The starting design was a 114-residue nanobody, modelled against an antitoxin Xre/MbcA/ParS-like toxin-binding domain-containing protein from an unclassified Polaromonas. None of these binders was made or assayed, so all structures and outcomes are predictions.

Target sequence, possibly one domain of the protein: MDSQYDAKFIEDLQEAGLAPMLSPTRYISALGIDAKTLARNAGVPVSAVTKAPDAANIQRYLRNNLRVIKAAYDVSGGDLAKSLHWFRTEPLPMFGQRTAEQMVSAGQVDDVIRLIDSFHAGAAG

Starting nanobody: QVQLVESGGGLVQVGGSLRLSCVVSGSNFYWYRVGWYRQAPGKRREMVADILGLGFSNYAGSVKGRFTISRDNAKKTSYLQMNNVKPEDTGVYYCRLTRNRSYWGQGTQVTVSS

The two are predicted to dock like this:
Amino acid sequence: MDSQYDAKFIEDLQEAGLAPMLSPTRYISALGIDAKTLARNAGVPVSAVTKAPDAANIQRYLRNNLRVIKAAYDVSGGDLAKSLHWFRTEPLPMFGQRTAEQMVSAGQVDDVIRLIDSFHAGAAG
Amino acid sequence: QVQLVESGGGLVQVGGSLRLSCVVSGSNFYWYRVGWYRQAPGKRREMVADILGLGFSNYAGSVKGRFTISRDNAKKTSYLQMNNVKPEDTGVYYCRLTRNRSYWGQGTQVTVSS
């Protein structure tokens, strides 16, 4: 159980005094990306990242990303750095060499979760 | 049918390097954990390293920092890069695929000479 580490990572991404609202700018920093990339992936104008961080579609996109990152973290044996790198860079053969990040951007978060879960249960894909 | 063919074994001097390969056919390679195991005479077969299709890897403490496991899912191949080898690394190295059951290769001999 690595609940303290998970809680700290999530806490570091939240707006101060506005939990459970996630901070797009803290997310950008944690993943090493920029506002343009986040906006493109979330399907919003770049200005919305700073002017409407509480928008439902931004918040839903961030939550879905963190859901996948957490699942990868668990299967990685608790290695956040590897999980973040995997999330952004590892091509997934069954998904046309798209990354997990690209899959979530396309609204296919459940497909990625099912993939990750298959390595816990040993189930055939 | 699932087949695993190891190659790359041989004689290597202490401190040297060797790269082992495991080519897999007859499976959906991505869904299997790939492991490298070794067995010295009179000893039990032991895990050296493994790697998930997702790309996450683990190492035995005795080889961490010296050996690197990798996989190329498009080529259905796993590699074990062995650097700074020691006499204790001598043994037969086996490739293992694991999902619901395990499949083993026939092994490749690595001999570290002083």

Numbering runs sequentially along each chain, without an antibody scheme. The nanobody sat on the target mainly through two loops. In CDR1, Tyr30 lay against the target's Pro93, Met94 and Phe119, and Trp31 against Met94, Leu115 and Ser118. In CDR2, Leu52 met the target's Phe119, Leu54 nestled among Trp86, Leu115 and Phe119, and Phe56 covered a helical patch around Lys82 and Trp86. Each step made one or two substitutions in the incumbent, the best design up to then.

## Step 1: position 56

With isoleucine in place of Phe56 in CDR2, the variant was predicted to lose heavily on affinity against the incumbent. The phenyl ring had rested on the target's Val75, Ser76, Lys82, Ser83 and Trp86, whereas the variant could not be placed with confidence. Isoleucine is also hydrophobic, but it is shorter and branched, and probably could not cover this patch as a flat ring did.

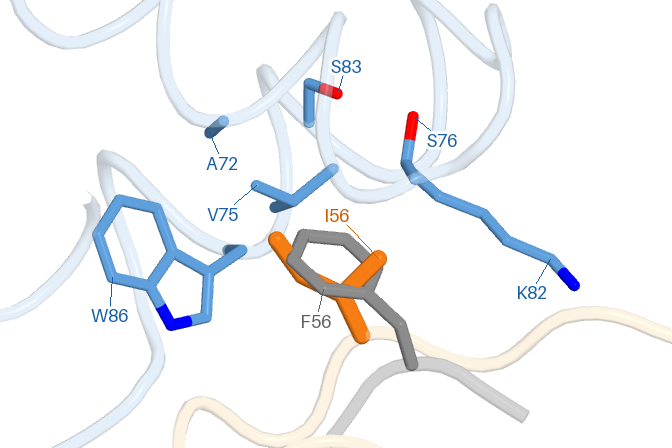
Isoleucine in place of Phe56 near the target's Val75, Lys82 and Trp86, with the old side chain gray, the new one orange and target residues blue. The close-ups each come from a single predicted structure, whose polar contacts are dashed; the text goes by what most predictions agree on, which may be fewer bonds.

## Step 2: position 31

After arginine went in place of Trp31 in CDR1, the binder likely bound about as before. Arginine kept the contact with the target's Met94, gave up Leu115, and hydrogen-bonded to Ser118, which tryptophan had simply leaned on. The backbone of the binder's Ser57 also gained a hydrogen bond to the target's Lys82. Polar gains may have offset the lost hydrophobic contact, and the substitution was not kept.

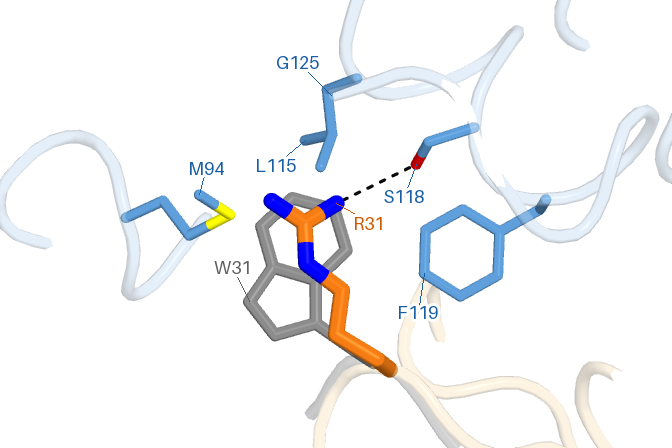
Arginine in place of Trp31, beside the target's Met94, Leu115 and Ser118.

## Step 3: position 54

In the variant with phenylalanine in place of Leu54 in CDR2, the predicted interaction with the target was weakened. Leucine had fitted among the target's Trp86, Leu115 and Phe119, with a backbone hydrogen bond to Trp86. No reliable binding mode emerged for the variant. Phenylalanine suits such hydrophobic neighbours chemically, so shape was the likelier problem.

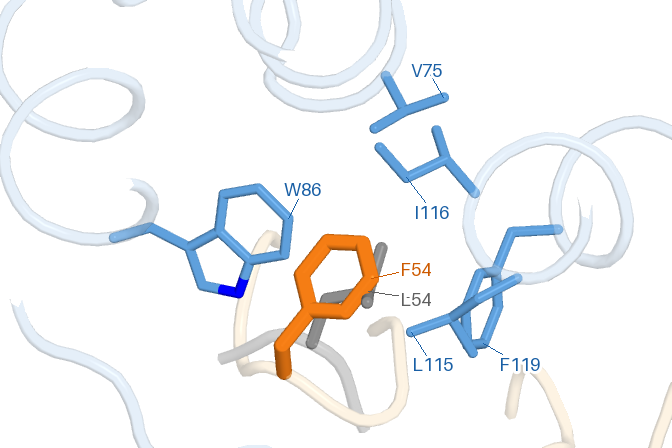
Phenylalanine in place of Leu54, among the target's Trp86, Leu115 and Phe119.

## Step 4: position 56

Alanine in place of Phe56 lost to the incumbent by a wide margin in predicted affinity, and its placement was uncertain. A methyl group presumably left bare most of the target surface the ring had covered, from Val75 across to Trp86.

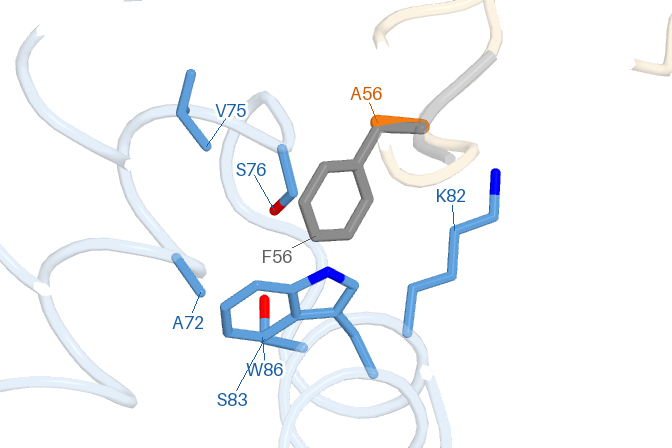
Alanine in place of Phe56, laid onto the earlier design's pose near the target's Val75, Lys82 and Trp86.

## Step 5: positions 54 and 99

After receiving isoleucine in place of Leu54 and tyrosine in place of Arg99, the binder likely bound far more loosely. Leu54 had been tucked against the target's Trp86, Leu115 and Phe119, while Arg99, in CDR3, only grazed Gly122, Ala123 and Gly125. The variant had no dependable pose. Branching next to the backbone could have spoiled the fit at 54, but the tyrosine could also have been responsible.

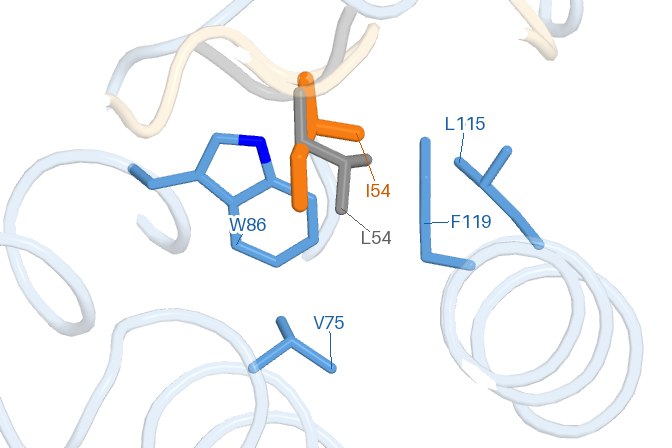
Isoleucine in place of Leu54, near the target's Trp86, Leu115 and Phe119.

## Step 6: position 57

With asparagine in place of Ser57 in CDR2, the modelled interaction was strengthened, and this variant became the incumbent. Serine had only brushed the target's Lys82, whereas Asn57 hydrogen-bonded to it through the backbone. The binder's Leu54 meanwhile stopped packing against the target's Trp86. Asparagine may have settled the loop in a better position, but the bond alone did not explain the gain, since serine had made it in step 2 without a net benefit.

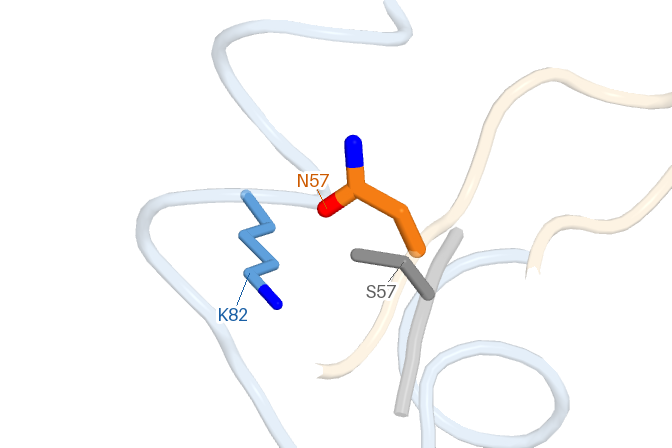
Asparagine in place of Ser57, next to the target's Lys82.

## Step 7: positions 54 and 57

Against the new incumbent, the variant with phenylalanine in place of Leu54 and tyrosine in place of Asn57 was predicted to lose badly on affinity. Leu54 had touched the target's Leu115 and Phe119, and the backbone at 54 and 57 had bonded to Trp86 and Lys82, respectively. The variant's position could not be established. Phenylalanine had already done poorly alone, so tyrosine's share of the loss remained unknown.

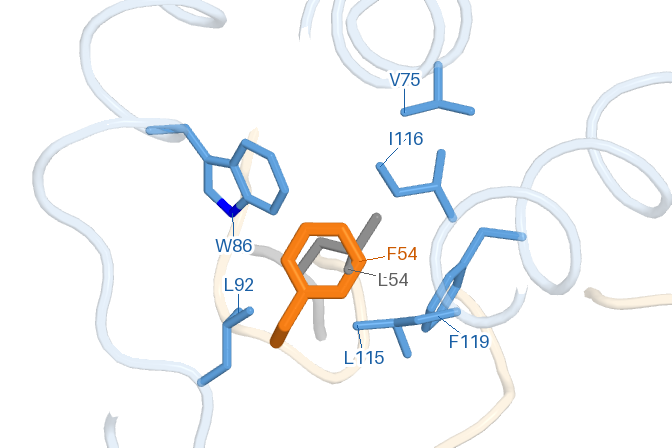
Phenylalanine in place of Leu54, with the target's Trp86, Leu92, Leu115 and Phe119.

## Step 8: positions 53 and 55

After alanine went in place of Gly53 and proline in place of Gly55, the binder likely bound much more loosely. These CDR2 glycines had made only glancing contact, with the target's Phe119 and Glu90 respectively, and the variant gave no trustworthy complex. Glycine permits backbone angles that other residues resist, and proline is especially restrictive, so either substitution might have distorted the loop.

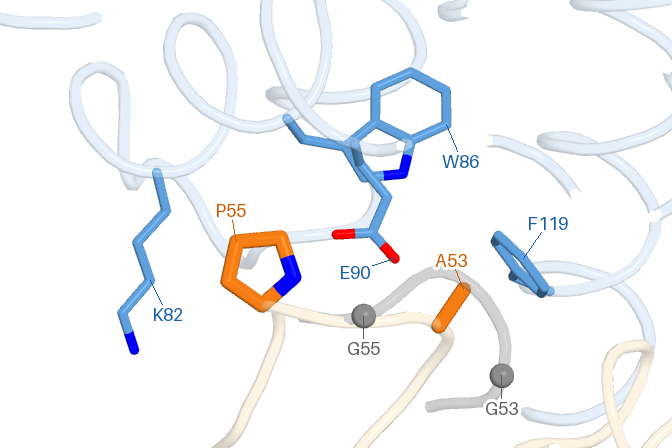
Alanine in place of Gly53 and proline in place of Gly55, near the target's Trp86, Glu90 and Phe119.

## Step 9: positions 53 and 56

In the variant with alanine in place of Gly53 and methionine in place of Phe56, the computed interaction was greatly weakened, with no convincing pose. Gly53 had skirted the target's Phe119, and Phe56 had spanned Ala72, Val75, Ser76, Lys82, Ser83 and Trp86. Flexible methionine may have been a poor stand-in for a ring, though its effect could not be separated from the alanine's.

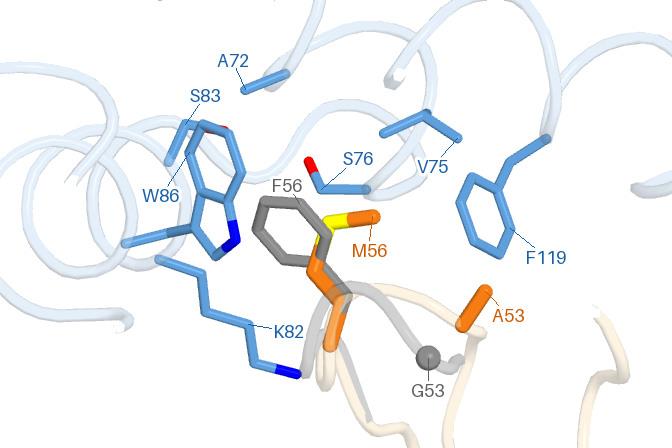
Methionine in place of Phe56 and alanine in place of Gly53, laid onto the earlier design's pose near the target's Lys82, Trp86 and Phe119.

## Step 10: position 33

Serine in place of Arg33 in CDR1 fell far behind the incumbent in predicted affinity and left the binder's placement in doubt. Arginine had only fleetingly met the target's Ala123 and Gly125, too little to explain the loss. It may have supported the binder's own loops or supplied a useful charge.

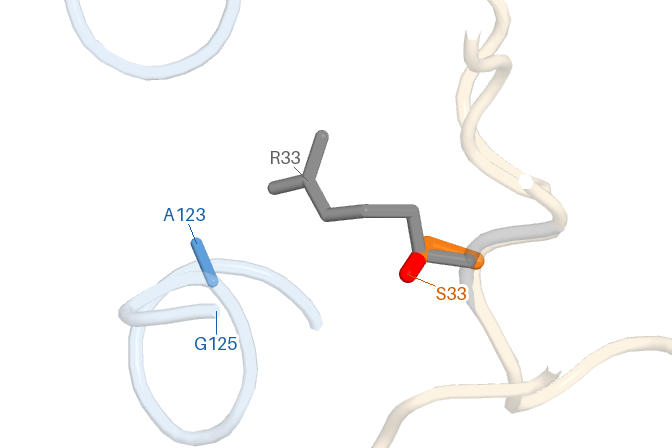
Serine in place of Arg33, laid onto the earlier design's pose near the target's Ala123 and Gly125.

## Step 11: position 53

After arginine went in place of Gly53, the binder likely bound far more loosely, and no credible arrangement was found. Glycine had sat just within reach of the target's Phe119. A long, charged side chain could have crowded that hydrophobic surface, or the loop may have needed glycine's backbone freedom. The latter would also fit both variants carrying alanine here.

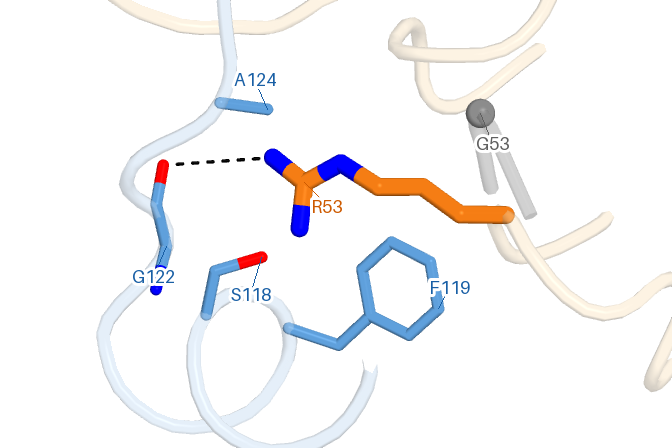
Arginine in place of Gly53, near the target's Ser118, Phe119 and Gly122.

## Step 12: position 55

With threonine in place of Gly55, the predicted interaction was strengthened, and the variant took over as incumbent. Glycine had scarcely reached the target's Glu90. Threonine hydrogen-bonded to it through both backbone and side chain, and lay against Lys82, His85 and Trp86. Its hydroxyl suits a carboxylate and its methyl offers packing surface, which plausibly accounted for the gain.

The binder's other contacts shifted too. Leu54 traded its backbone bond to the target's Trp86 and its contact with Leu115 for a backbone bond and packing with Glu90, while Trp31 lost a contact with Phe119.

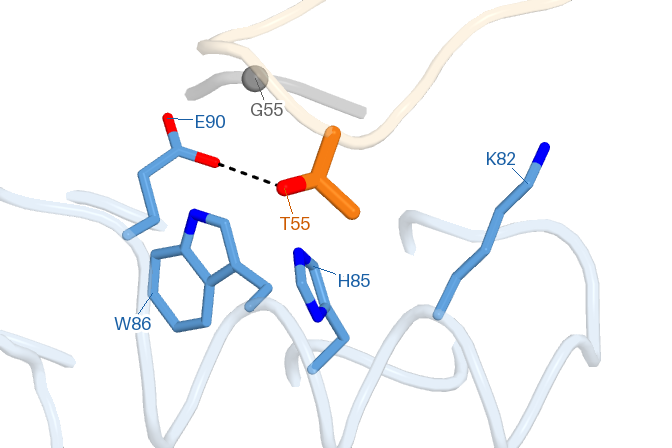
Threonine in place of Gly55, among the target's Lys82, His85, Trp86 and Glu90.

## Step 13: positions 31 and 96

The variant with arginine in place of Trp31 and asparagine in place of Arg96 was predicted to win on affinity, and both substitutions were carried forward. Arg31 kept tryptophan's contact with the target's Leu115, let go of Met94 and hydrogen-bonded to Ser118. The binder's Tyr30 gained a hydrogen bond to the target's Trp86 and contact with Leu115, and Phe56 regained Ser83. Position 96, in CDR3, had no lasting target contact before or after.

Arginine alone had only tied in step 2, on an earlier background. The gain might therefore have come from Asn96 acting indirectly, from Arg31 suiting the altered interface, or from both.

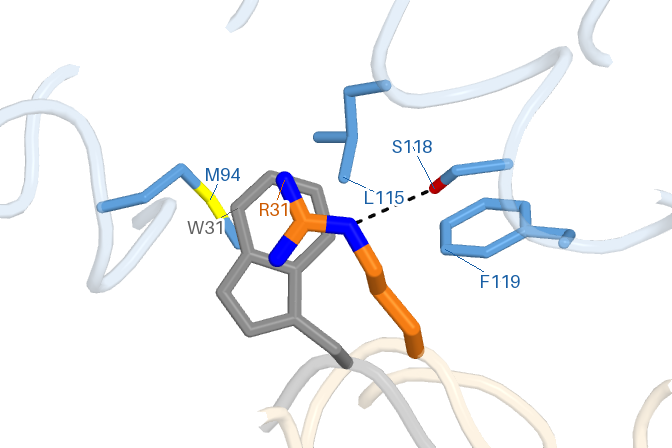
Arginine in place of Trp31, with the target's Met94, Leu115, Ser118 and Phe119.

## Step 14: position 56

After histidine went in place of Phe56, the binder likely bound much more loosely and could not be positioned reliably. Phenylalanine had been resting on the target's Ser76, Lys82, Ser83 and Trp86. Histidine is flat and aromatic too, but smaller and more polar, which suggested that size and hydrophobicity mattered alongside flatness.

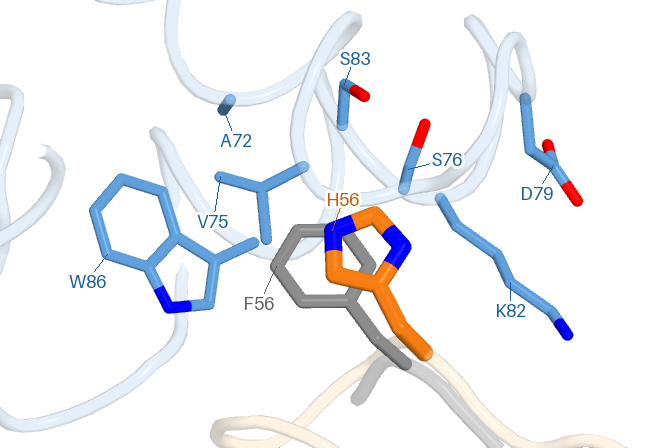
Histidine in place of Phe56, laid onto the earlier design's pose near the target's Ser76, Lys82, Ser83 and Trp86.

## Step 15: position 56

With isoleucine in place of Phe56, now in the current incumbent, the modelled interaction was sharply weakened and the pose unresolved, as in step 1. The contacts added by Thr55 and Asn57 apparently could not make up for removing the ring from the target's Ser76, Lys82, Ser83 and Trp86.

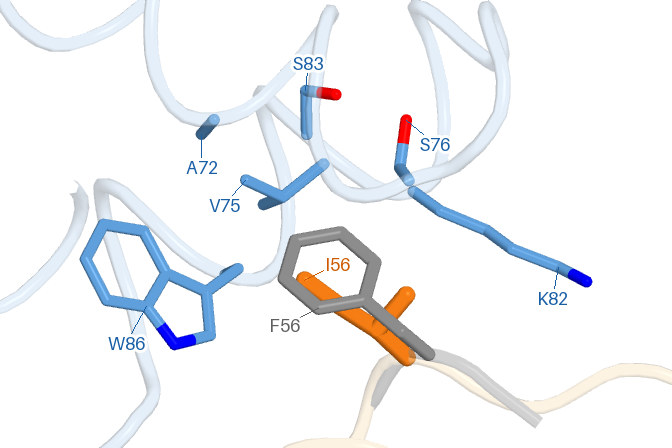
Isoleucine in place of Phe56, by the target's Ser76, Lys82, Ser83 and Trp86.

## Step 16: position 99

Glutamine in place of Arg99 in CDR3 roughly tied with the incumbent on predicted affinity and was not adopted. Like arginine, it hydrogen-bonded to the backbone of the target's Ser118, and it added a main-chain bond with Gly122 to no evident benefit. A neutral hydrogen-bonding side chain seemed sufficient here.

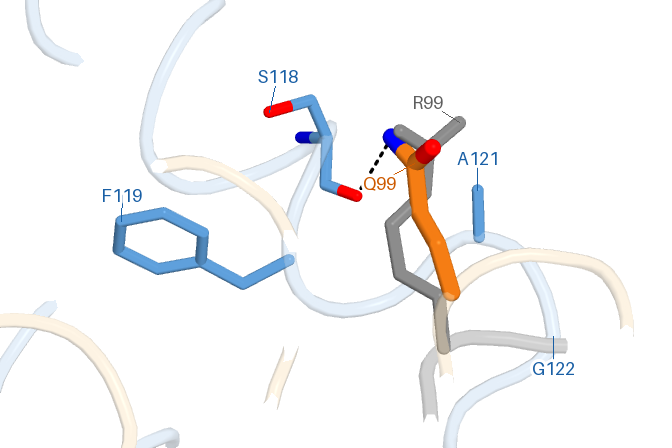
Glutamine in place of Arg99, near the target's Ser118 and Gly122.

## The resulting design

The best design overall came from step 13: QVQLVESGGGLVQVGGSLRLSCVVSGSNFYRYRVGWYRQAPGKRREMVADILGLTFNNYAGSVKGRFTISRDNAKKTSYLQMNNVKPEDTGVYYCNLTRNRSYWGQGTQVTVSS

It differed from the start by Arg31, Thr55, Asn57 and Asn96, and was predicted to bind far better, with moderate confidence in the modelled interface.

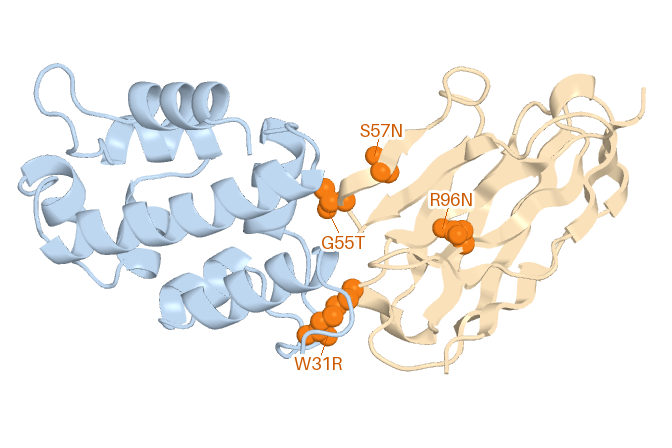
The whole final complex, with the target pale blue, the binder pale orange and the side chains that differ from the start as orange spheres.

## What this target wants

The predictions favored a CDR2 anchored by a large hydrophobic ring at 56, against the target's Ser76, Lys82, Ser83 and Trp86. Beside it they favored small polar residues: threonine at 55, bonding to the target's Glu90, and asparagine at 57, which finally bonded to Lys82 through both backbone and side chain. Leucine remained the choice at 54, ending up against the target's Glu90 and Pro91.

Around the target's Phe119, the best model used Leu52 and Tyr30, although neither was varied. That tyrosine also spread over the target's Leu92, Pro93, Met94 and Leu115 and hydrogen-bonded to Trp86 and Glu90. The target's Ser118 accommodated long polar partners: arginine at 31, favored together with Asn96, and arginine or glutamine at 99.

The predictions argued against smaller or more polar residues at 56, phenylalanine at 54, arginine at 53 and serine at 33. Alanine at 53, isoleucine at 54, proline at 55, methionine at 56 and tyrosine at 57 or 99 appeared only in losing pairs, so they were suspect but individually unproven. Gly53 and Arg33 looked worth keeping even though they made little contact with the target.